# Mutating a minibinder against HypA

The target was HypA, a hydrogenase maturation nickel metallochaperone from the DPANN group.

Target sequence: MHEIAVANRIIEEAKRQKEDVRALKVEVGELAEISAKEVEEALKQMVDWEVEVGFVESKIKCSCGFEGRARIVDRGHGYCVFNCPDCGASGKSMSVLEGGEIKIVGVG

Starting binder: NPSFRPSDAAGEETLELPNGGFNLSPGNPEAVRRVMEFVAEAPDYSPREKLAILHYLMRRYGPDDPEVRRVYERLRRRLRAEAAAAQ

Folding the sequences together gives this model.
Amino acid sequence: MHEIAVANRIIEEAKRQKEDVRALKVEVGELAEISAKEVEEALKQMVDWEVEVGFVESKIKCSCGFEGRARIVDRGHGYCVFNCPDCGASGKSMSVLEGGEIKIVGVG
Amino acid sequence: NPSFRPSDAAGEETLELPNGGFNLSPGNPEAVRRVMEFVAEAPDYSPREKLAILHYLMRRYGPDDPEVRRVYERLRRRLRAEAAAAQ
Repeated sequence: MHEIAVANRIIEEAKRQKEDVRALKVEVGELAEISAKEVEEALKQMVDWEVEVGFVESKIKCSCGFEGRARIVDRGHGYCVFNCPDCGASGKSMSVLEGGEIKIVGVG
Repeated sequence: NPSFRPSDAAGEETLELPNGGFNLSPGNPEAVRRVMEFVAEAPDYSPREKLAILHYLMRRYGPDDPEVRRVYERLRRRLRAEAAAAQ
């Protein structure tokens, strides 16, 4: 399961950053292929640390001039498809400024 | 600050395109097929660019799934015809 593999990588990185981890803060972007809920559930199953998972709204920049939240065309388990809400452009004409990643933001 | 998405695995081959219209993890054939359909209809790619992206998706996410292969071959035939007609 992809959420378990991702959670494992997060846990291993947290342990690399600190020898005695007791708390973990993670941000999950809106456009990620795994949801914040899925990441949170996996982490809480795997460690007894204080786990906090936050959501980061997307922000894209399109060559048509649009800057703002992406339009989600479709999503499901393991994927997210999105475009520019103004012109419908996809990857070639659009860049993701925020909300595209899953990151550790705190280890305690 | 590392990123932990399934598609961000270190040392993997990447297209310069994946983060600009879809994010996809391996292991779900339905997800791969839906992304292929989305790419085939994307307005800002030429038919040849779409073919390159579909080939990448097939190799990376779908080489062992017969349903993904059938969708890939159908879209590939359509897009090759579109590329030829655009002369």

All structures and effects on binding described here came from computational prediction, not laboratory measurement.

## 1. G20M, Y45D and E49R

In the starting binder, the first lead, loop residue G20 made a backbone hydrogen bond with target G91. Y45, in another loop, lay against target G91 and K92, and E49 in helix 2 formed a salt bridge with that lysine.

Computationally, this variant bound far less favorably than the lead. It could not be placed reliably on the target. Crowding at position 20 or charge reversal at 49 may have contributed, but their effects could not be separated.

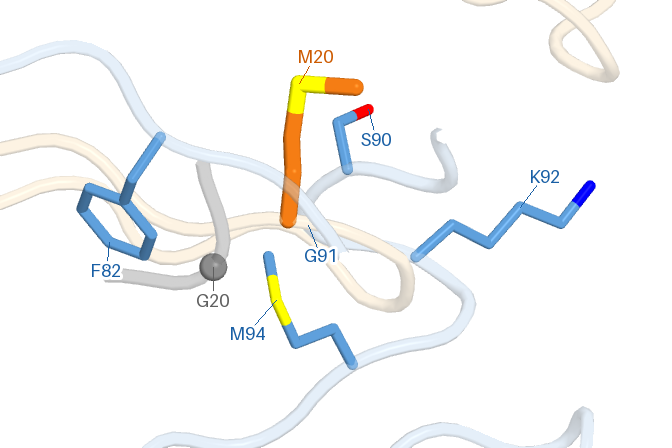
G20M overlaid on the earlier pose near target F82 and G91, with the old side chain gray, the new one orange and target residues blue. The close-ups each come from a single predicted structure, whose polar contacts are dashed; the text goes by what most predictions agree on, which may be fewer bonds.

## 2. E49W

This mutation replaced only the glutamate paired with target K92. The variant was predicted to bind less strongly than the current lead. Tryptophan found no stable contact, and binder Y45 stopped packing against K92, suggesting that the lysine favors a negatively charged partner.

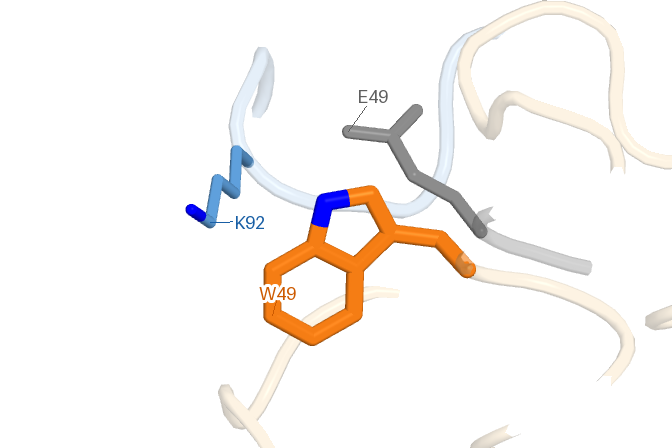
E49W with target K92.

## 3. P6G, A9R and D44N

In the binder's loops, P6 rested on target V6, E33 and I34, A9 grazed target R9, and D44 hydrogen-bonded to target S90 and S93. With these mutations, the design ranked far below the current lead in predicted binding. G6 lost proline's packing, R9 had no stable partner, and N44 lacked aspartate's hydrogen bonds. Any of the three could have been responsible.

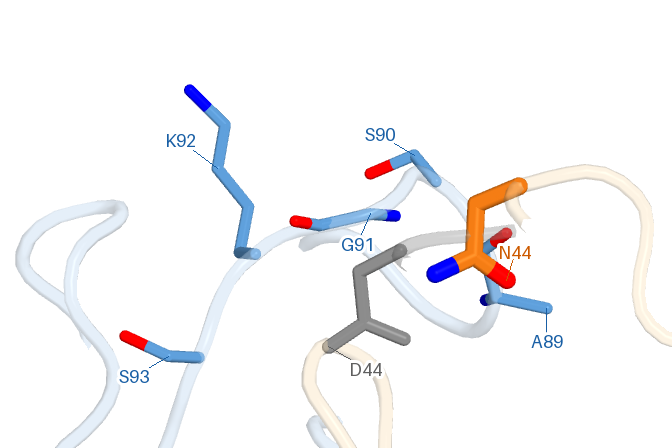
D44N beside target residues A89 to S93.

## 4. A42V

Binder loop residue A42 only brushed target S90. The A42V variant's modelled engagement remained about steady, and it was not kept. Valine packed against S90, but hydrogen bonds were both gained and lost elsewhere, perhaps leaving little net change.

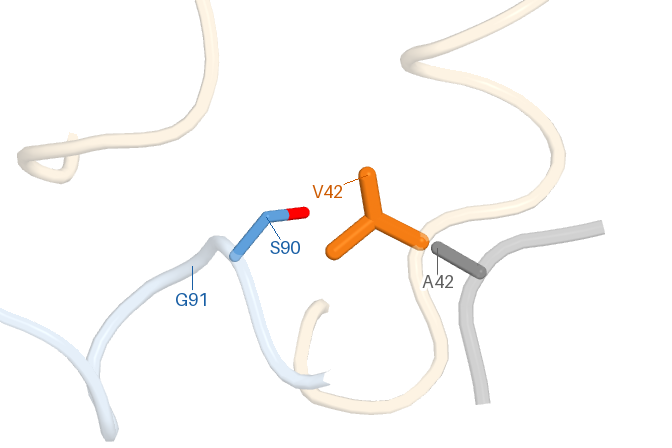
A42V near target S90 and G91.

## 5. N23K, L24I and D44T

On the binder's strand, N23 contacted target L31, E33 and C80, while L24 skimmed target E33, G78 and Y79. Binder D44 held the target loop around S90.

With all three mutations in place, predicted binding was much weaker than for the current lead. K23 kept the backbone bond to target C80 but traded L31 and E33 for G100. I24 remained peripheral, and T44 retained only packing against target A89. The lost hydrogen bonds were a plausible cause.

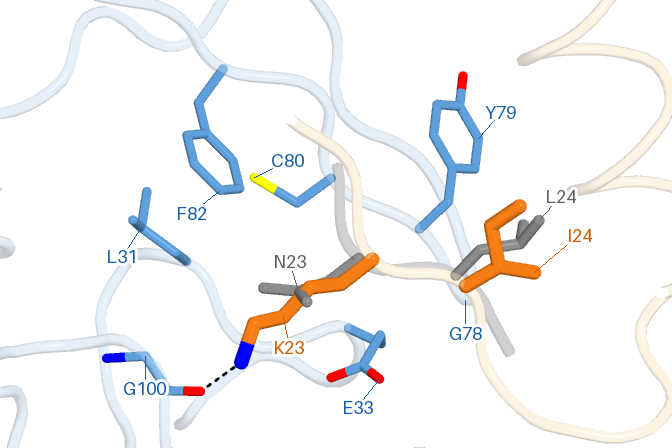
N23K and L24I near target L31, E33, C80 and G100.

## 6. V35F

V35, in binder helix 1, sat against target Y79. When V35F was applied, computed binding went down sharply. No reliable complex emerged, possibly because the aromatic ring was too bulky for a space that suited valine.

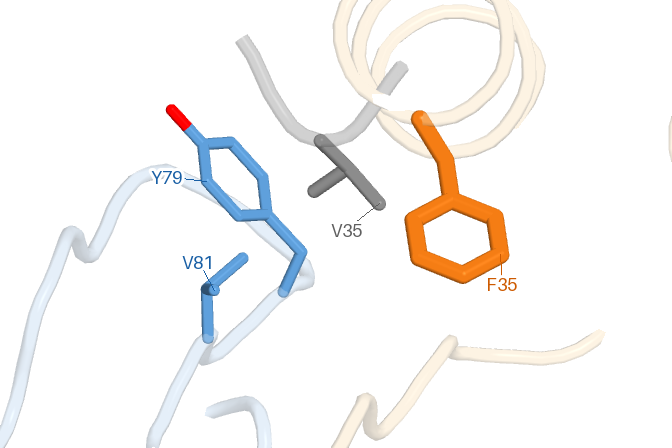
V35F with target Y79 and V81.

## 7. F4Y

F4, in the binder's N-terminal loop, nestled among target R9, I10, E13, I102 and I104. Computationally, the binder carrying F4Y compared unfavorably with the current lead. Tyrosine made no lasting contact, and its neighbors S3 and R5 lost interactions too. Its hydroxyl may have suited the isoleucine-rich patch poorly and displaced the loop.

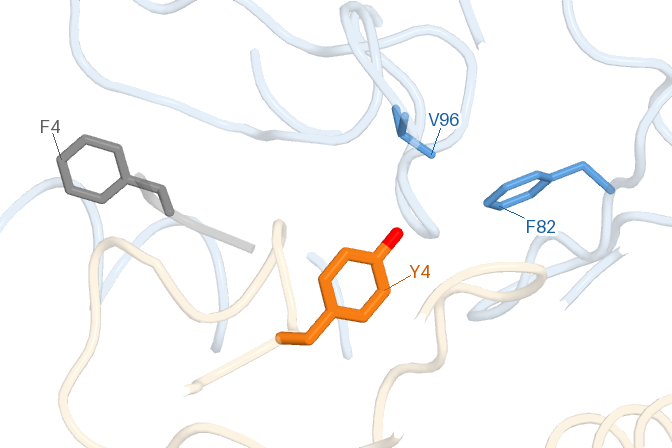
F4Y with target F82 and V96, the old binder overlaid on the new pose.

## 8. S25A

Binder loop residue S25 touched target H2 and hydrogen-bonded to target G78 through both backbone and side chain. The S25A variant was predicted to bind more strongly and became the current lead.

Alanine gave up the hydroxyl's bond, kept the backbone one and added packing against target E33. Elsewhere, binder G21 and D44 gained bonds to target S90 and G91, respectively. A small nonpolar group apparently fit here better than a hydroxyl, which must shed water to be buried.

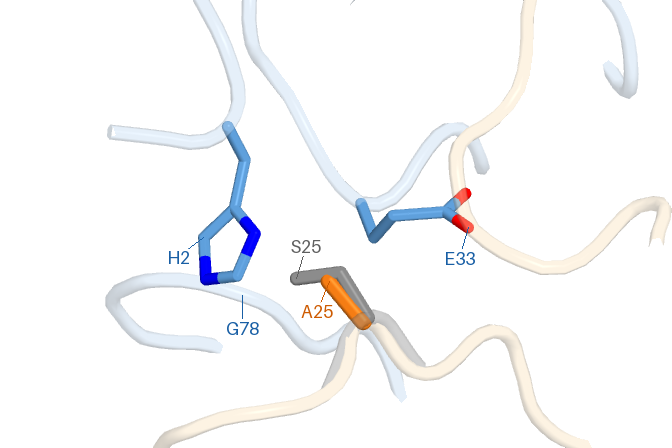
S25A among target H2, E33 and G78.

## 9. G20R, N23S and Y45H

In the new lead, G20 lay loosely near target S90 and G91, N23 bonded to the backbone of target L31 and C80, and Y45 leaned on target G91 and K92. This variant ranked above the current lead in predicted binding, and all three mutations were carried forward.

S23 added a hydrogen bond to the backbone of target E33 and packing against A32. H45 bonded to the backbone of target K92, while R20 made only glancing contact. The shorter polar side chains may have allowed a closer fit, though no mutation could be credited alone.

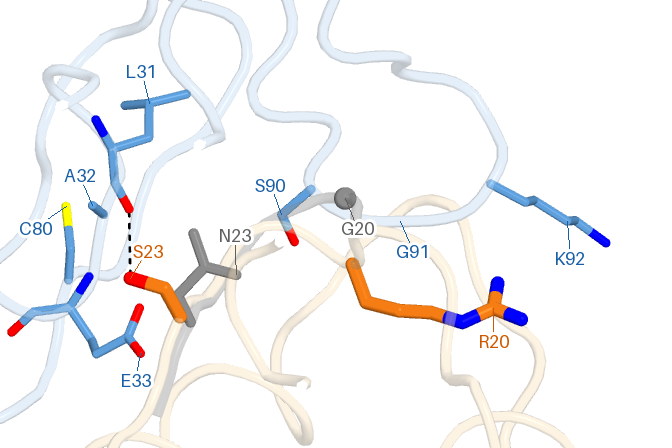
N23S and G20R with target L31, A32, E33, S90 and G91.

## 10. F22V

F22, on the binder's strand, rested against target V81. With F22V, predicted engagement held roughly steady, and the lead was unchanged. Valine only grazed V81, suggesting that the ring's packing contributed little.

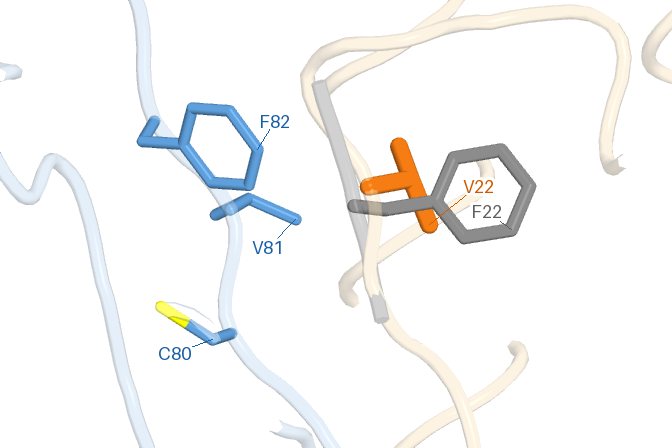
F22V beside target C80, V81 and F82.

## 11. N1Q

The binder's N1 hydrogen-bonded to the backbone of target I104 and touched V105. With N1Q in place, computed binding was about the same, so the lead stayed. Glutamine made only faint contacts, which implied that this terminal bond was dispensable.

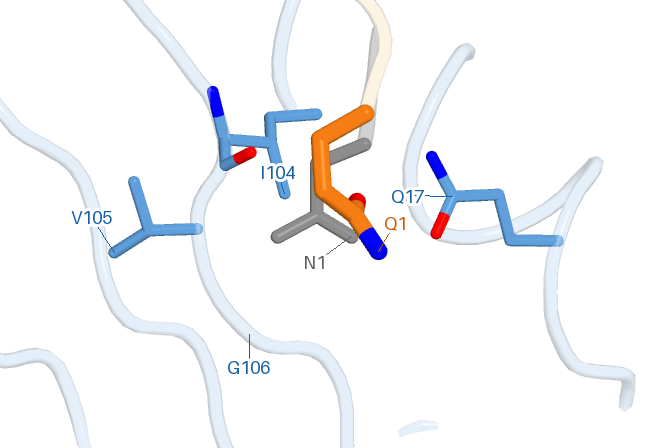
N1Q near target Q17, I104 and V105.

## 12. F4L, F22V and H55R

Binder F4 lay against target R9 and I10, F22 met target V81, and H55 in helix 2 had no stable target contact. When these mutations were applied, predicted binding went down.

L4 packed against target I10 and I102 but lost its backbone bond to the latter. V22 left target V81, and R55 found no partner. Since F22V alone had been tolerated, the cost probably came from the other mutations or the combination.

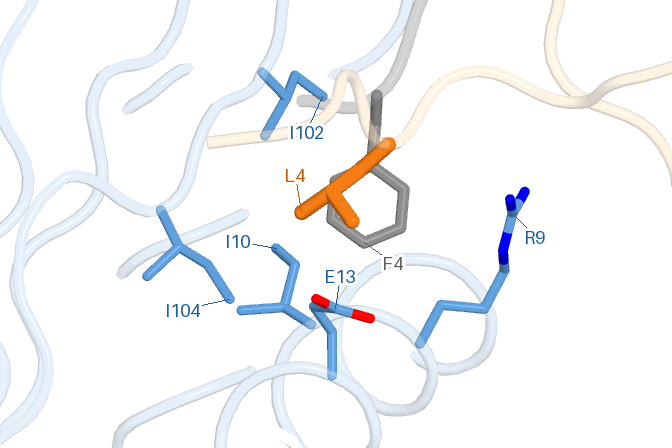
F4L among target R9, I10 and I102.

## 13. L24I

Binder strand residue L24, which skimmed target E33, G78 and Y79, was now mutated alone. Computationally, the variant bound far less favorably than the current lead.

Isoleucine made the same light contacts, so these did not explain the drop. Branching next to the backbone may have disturbed the binder's own packing. Farther away, binder F38 lost contact with target F82, and D44 lost a bond to target S93.

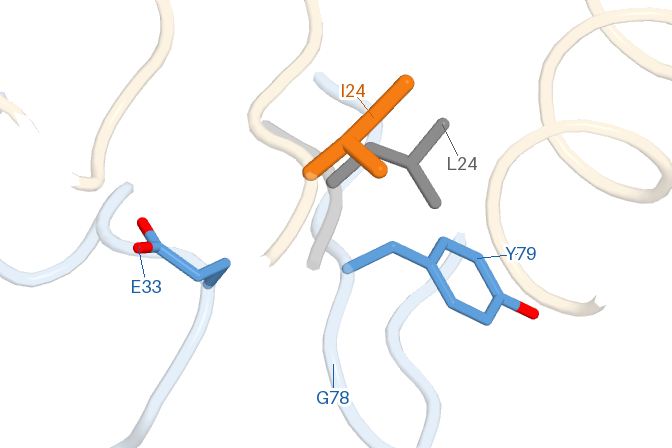
L24I near target E33, G78 and Y79.

## 14. P2V, V35A and E49V

P2, near the binder's N-terminus, touched target E13, while V35 and E49 met target Y79 and K92. This variant ranked far below the current lead in predicted binding, and no trustworthy placement was found. Losing the charge at 49 or some packing at 35 could have mattered, but P2V could not be ruled out.

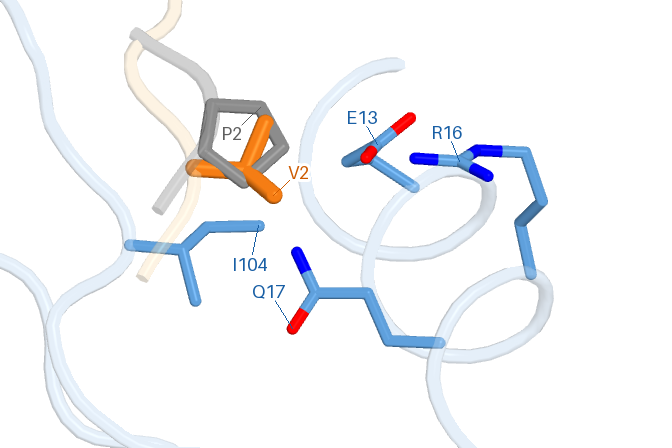
P2V with target E13, R16 and Q17.

## 15. F4L

Binder F4, which met target R9, I10 and I102, was changed to leucine alone. Modelled engagement remained about steady, and the lead was retained. Leucine contacted target I10, E13 and I104 and kept the backbone bond to I102, so an aromatic ring seemed unnecessary. The drop in variant 12 therefore probably involved H55R or a combined effect.

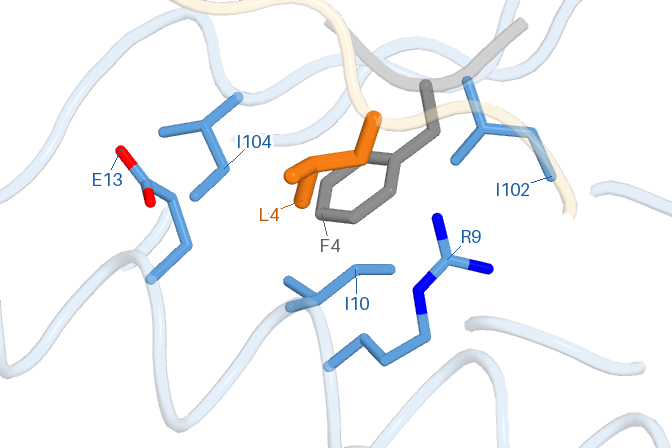
F4L among target I10, E13, I102 and I104.

## 16. F4L, N19L and S46T

F4L was combined with mutations at binder loop residues N19, which touched target V96, and S46, which had no consistent partner. Predicted binding was about the same as for the current lead, and none was kept. L19 only brushed V96, while L4 and T46 made no stable contact. Even the packing at position 4 thus appeared expendable in this lead.

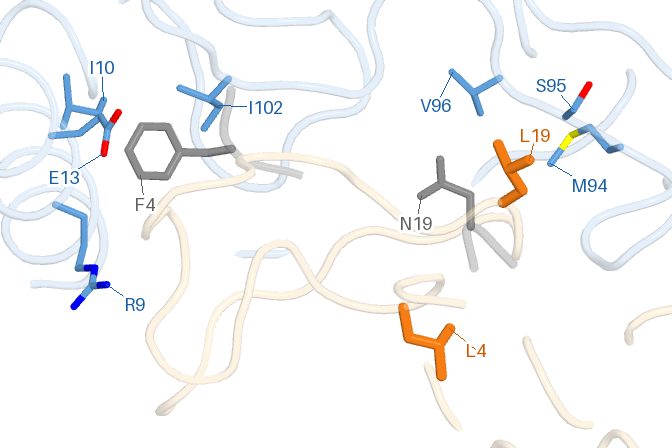
N19L and F4L with target V96, I10 and I102.

## 17. D44E

Binder D44 hydrogen-bonded to the target backbone from S90 through S93, and to the S93 side chain. With D44E, computed binding fell steeply. Glutamate managed only a bond to target S90. Because the charge was unchanged, the extra length probably put the carboxylate out of position in this loop.

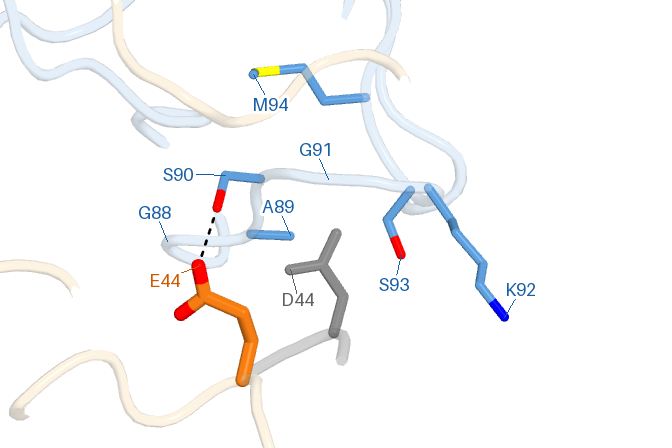
D44E beside target residues G88 to M94.

## 18. S3A

S3, in the binder's N-terminal loop, hydrogen-bonded to target E101. The S3A variant ranked alongside the current lead in predicted binding and was not adopted. Alanine lost the bond and merely grazed target E101 and I102, suggesting that the hydroxyl added little.

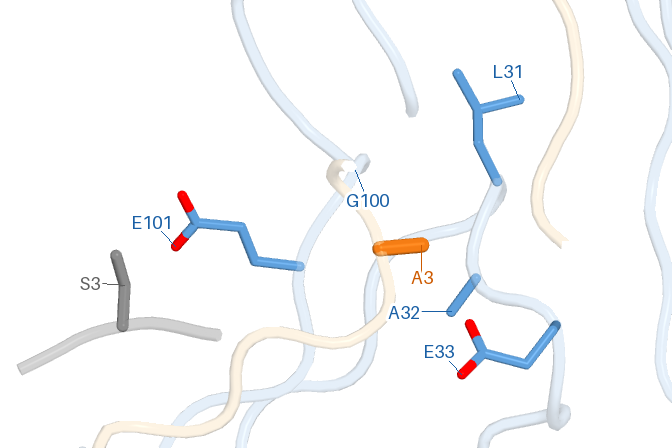
S3A with target E33, G100 and E101, the old binder overlaid on the new pose.

## The final design and what HypA favored

The best design was variant 9, carrying G20R, N23S, S25A and Y45H. It was predicted to bind far better than the start, with a confidently modelled interface.

Final binder: NPSFRPSDAAGEETLELPNRGFSLAPGNPEAVRRVMEFVAEAPDHSPREKLAILHYLMRRYGPDDPEVRRVYERLRRRLRAEAAAAQ

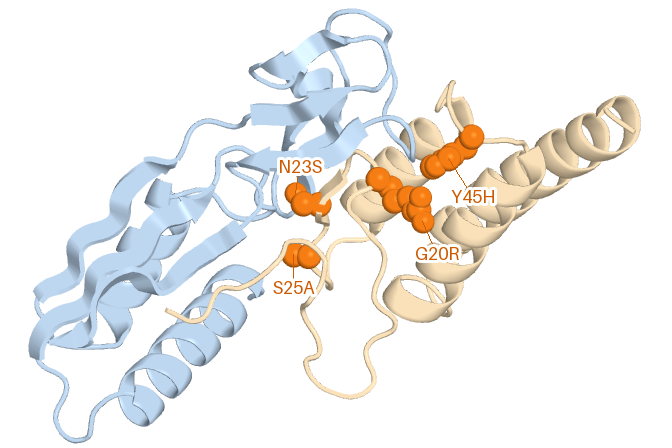
The final complex, with the target pale blue, the binder pale orange and side chains that differ from the start as orange spheres.

The predictions favored a binder that held the target's G88 to S93 loop with aspartate at position 44 and paired target K92 with glutamate at 49. They also favored a compact valine at 35 against target Y79, leucine at 24, and alanine at 25 beside target H2, E33 and G78. Serine at 23 and histidine at 45, both bonding to target backbone, were favored as a set with arginine at 20.

Binder positions 1, 3, 22 and 42 tolerated the substitutions tried, and position 4 suited nonpolar phenylalanine or leucine. The predictions argued against lengthening D44, putting a bulky ring at 35 or 49, swapping L24 for isoleucine, or adding a hydroxyl to F4.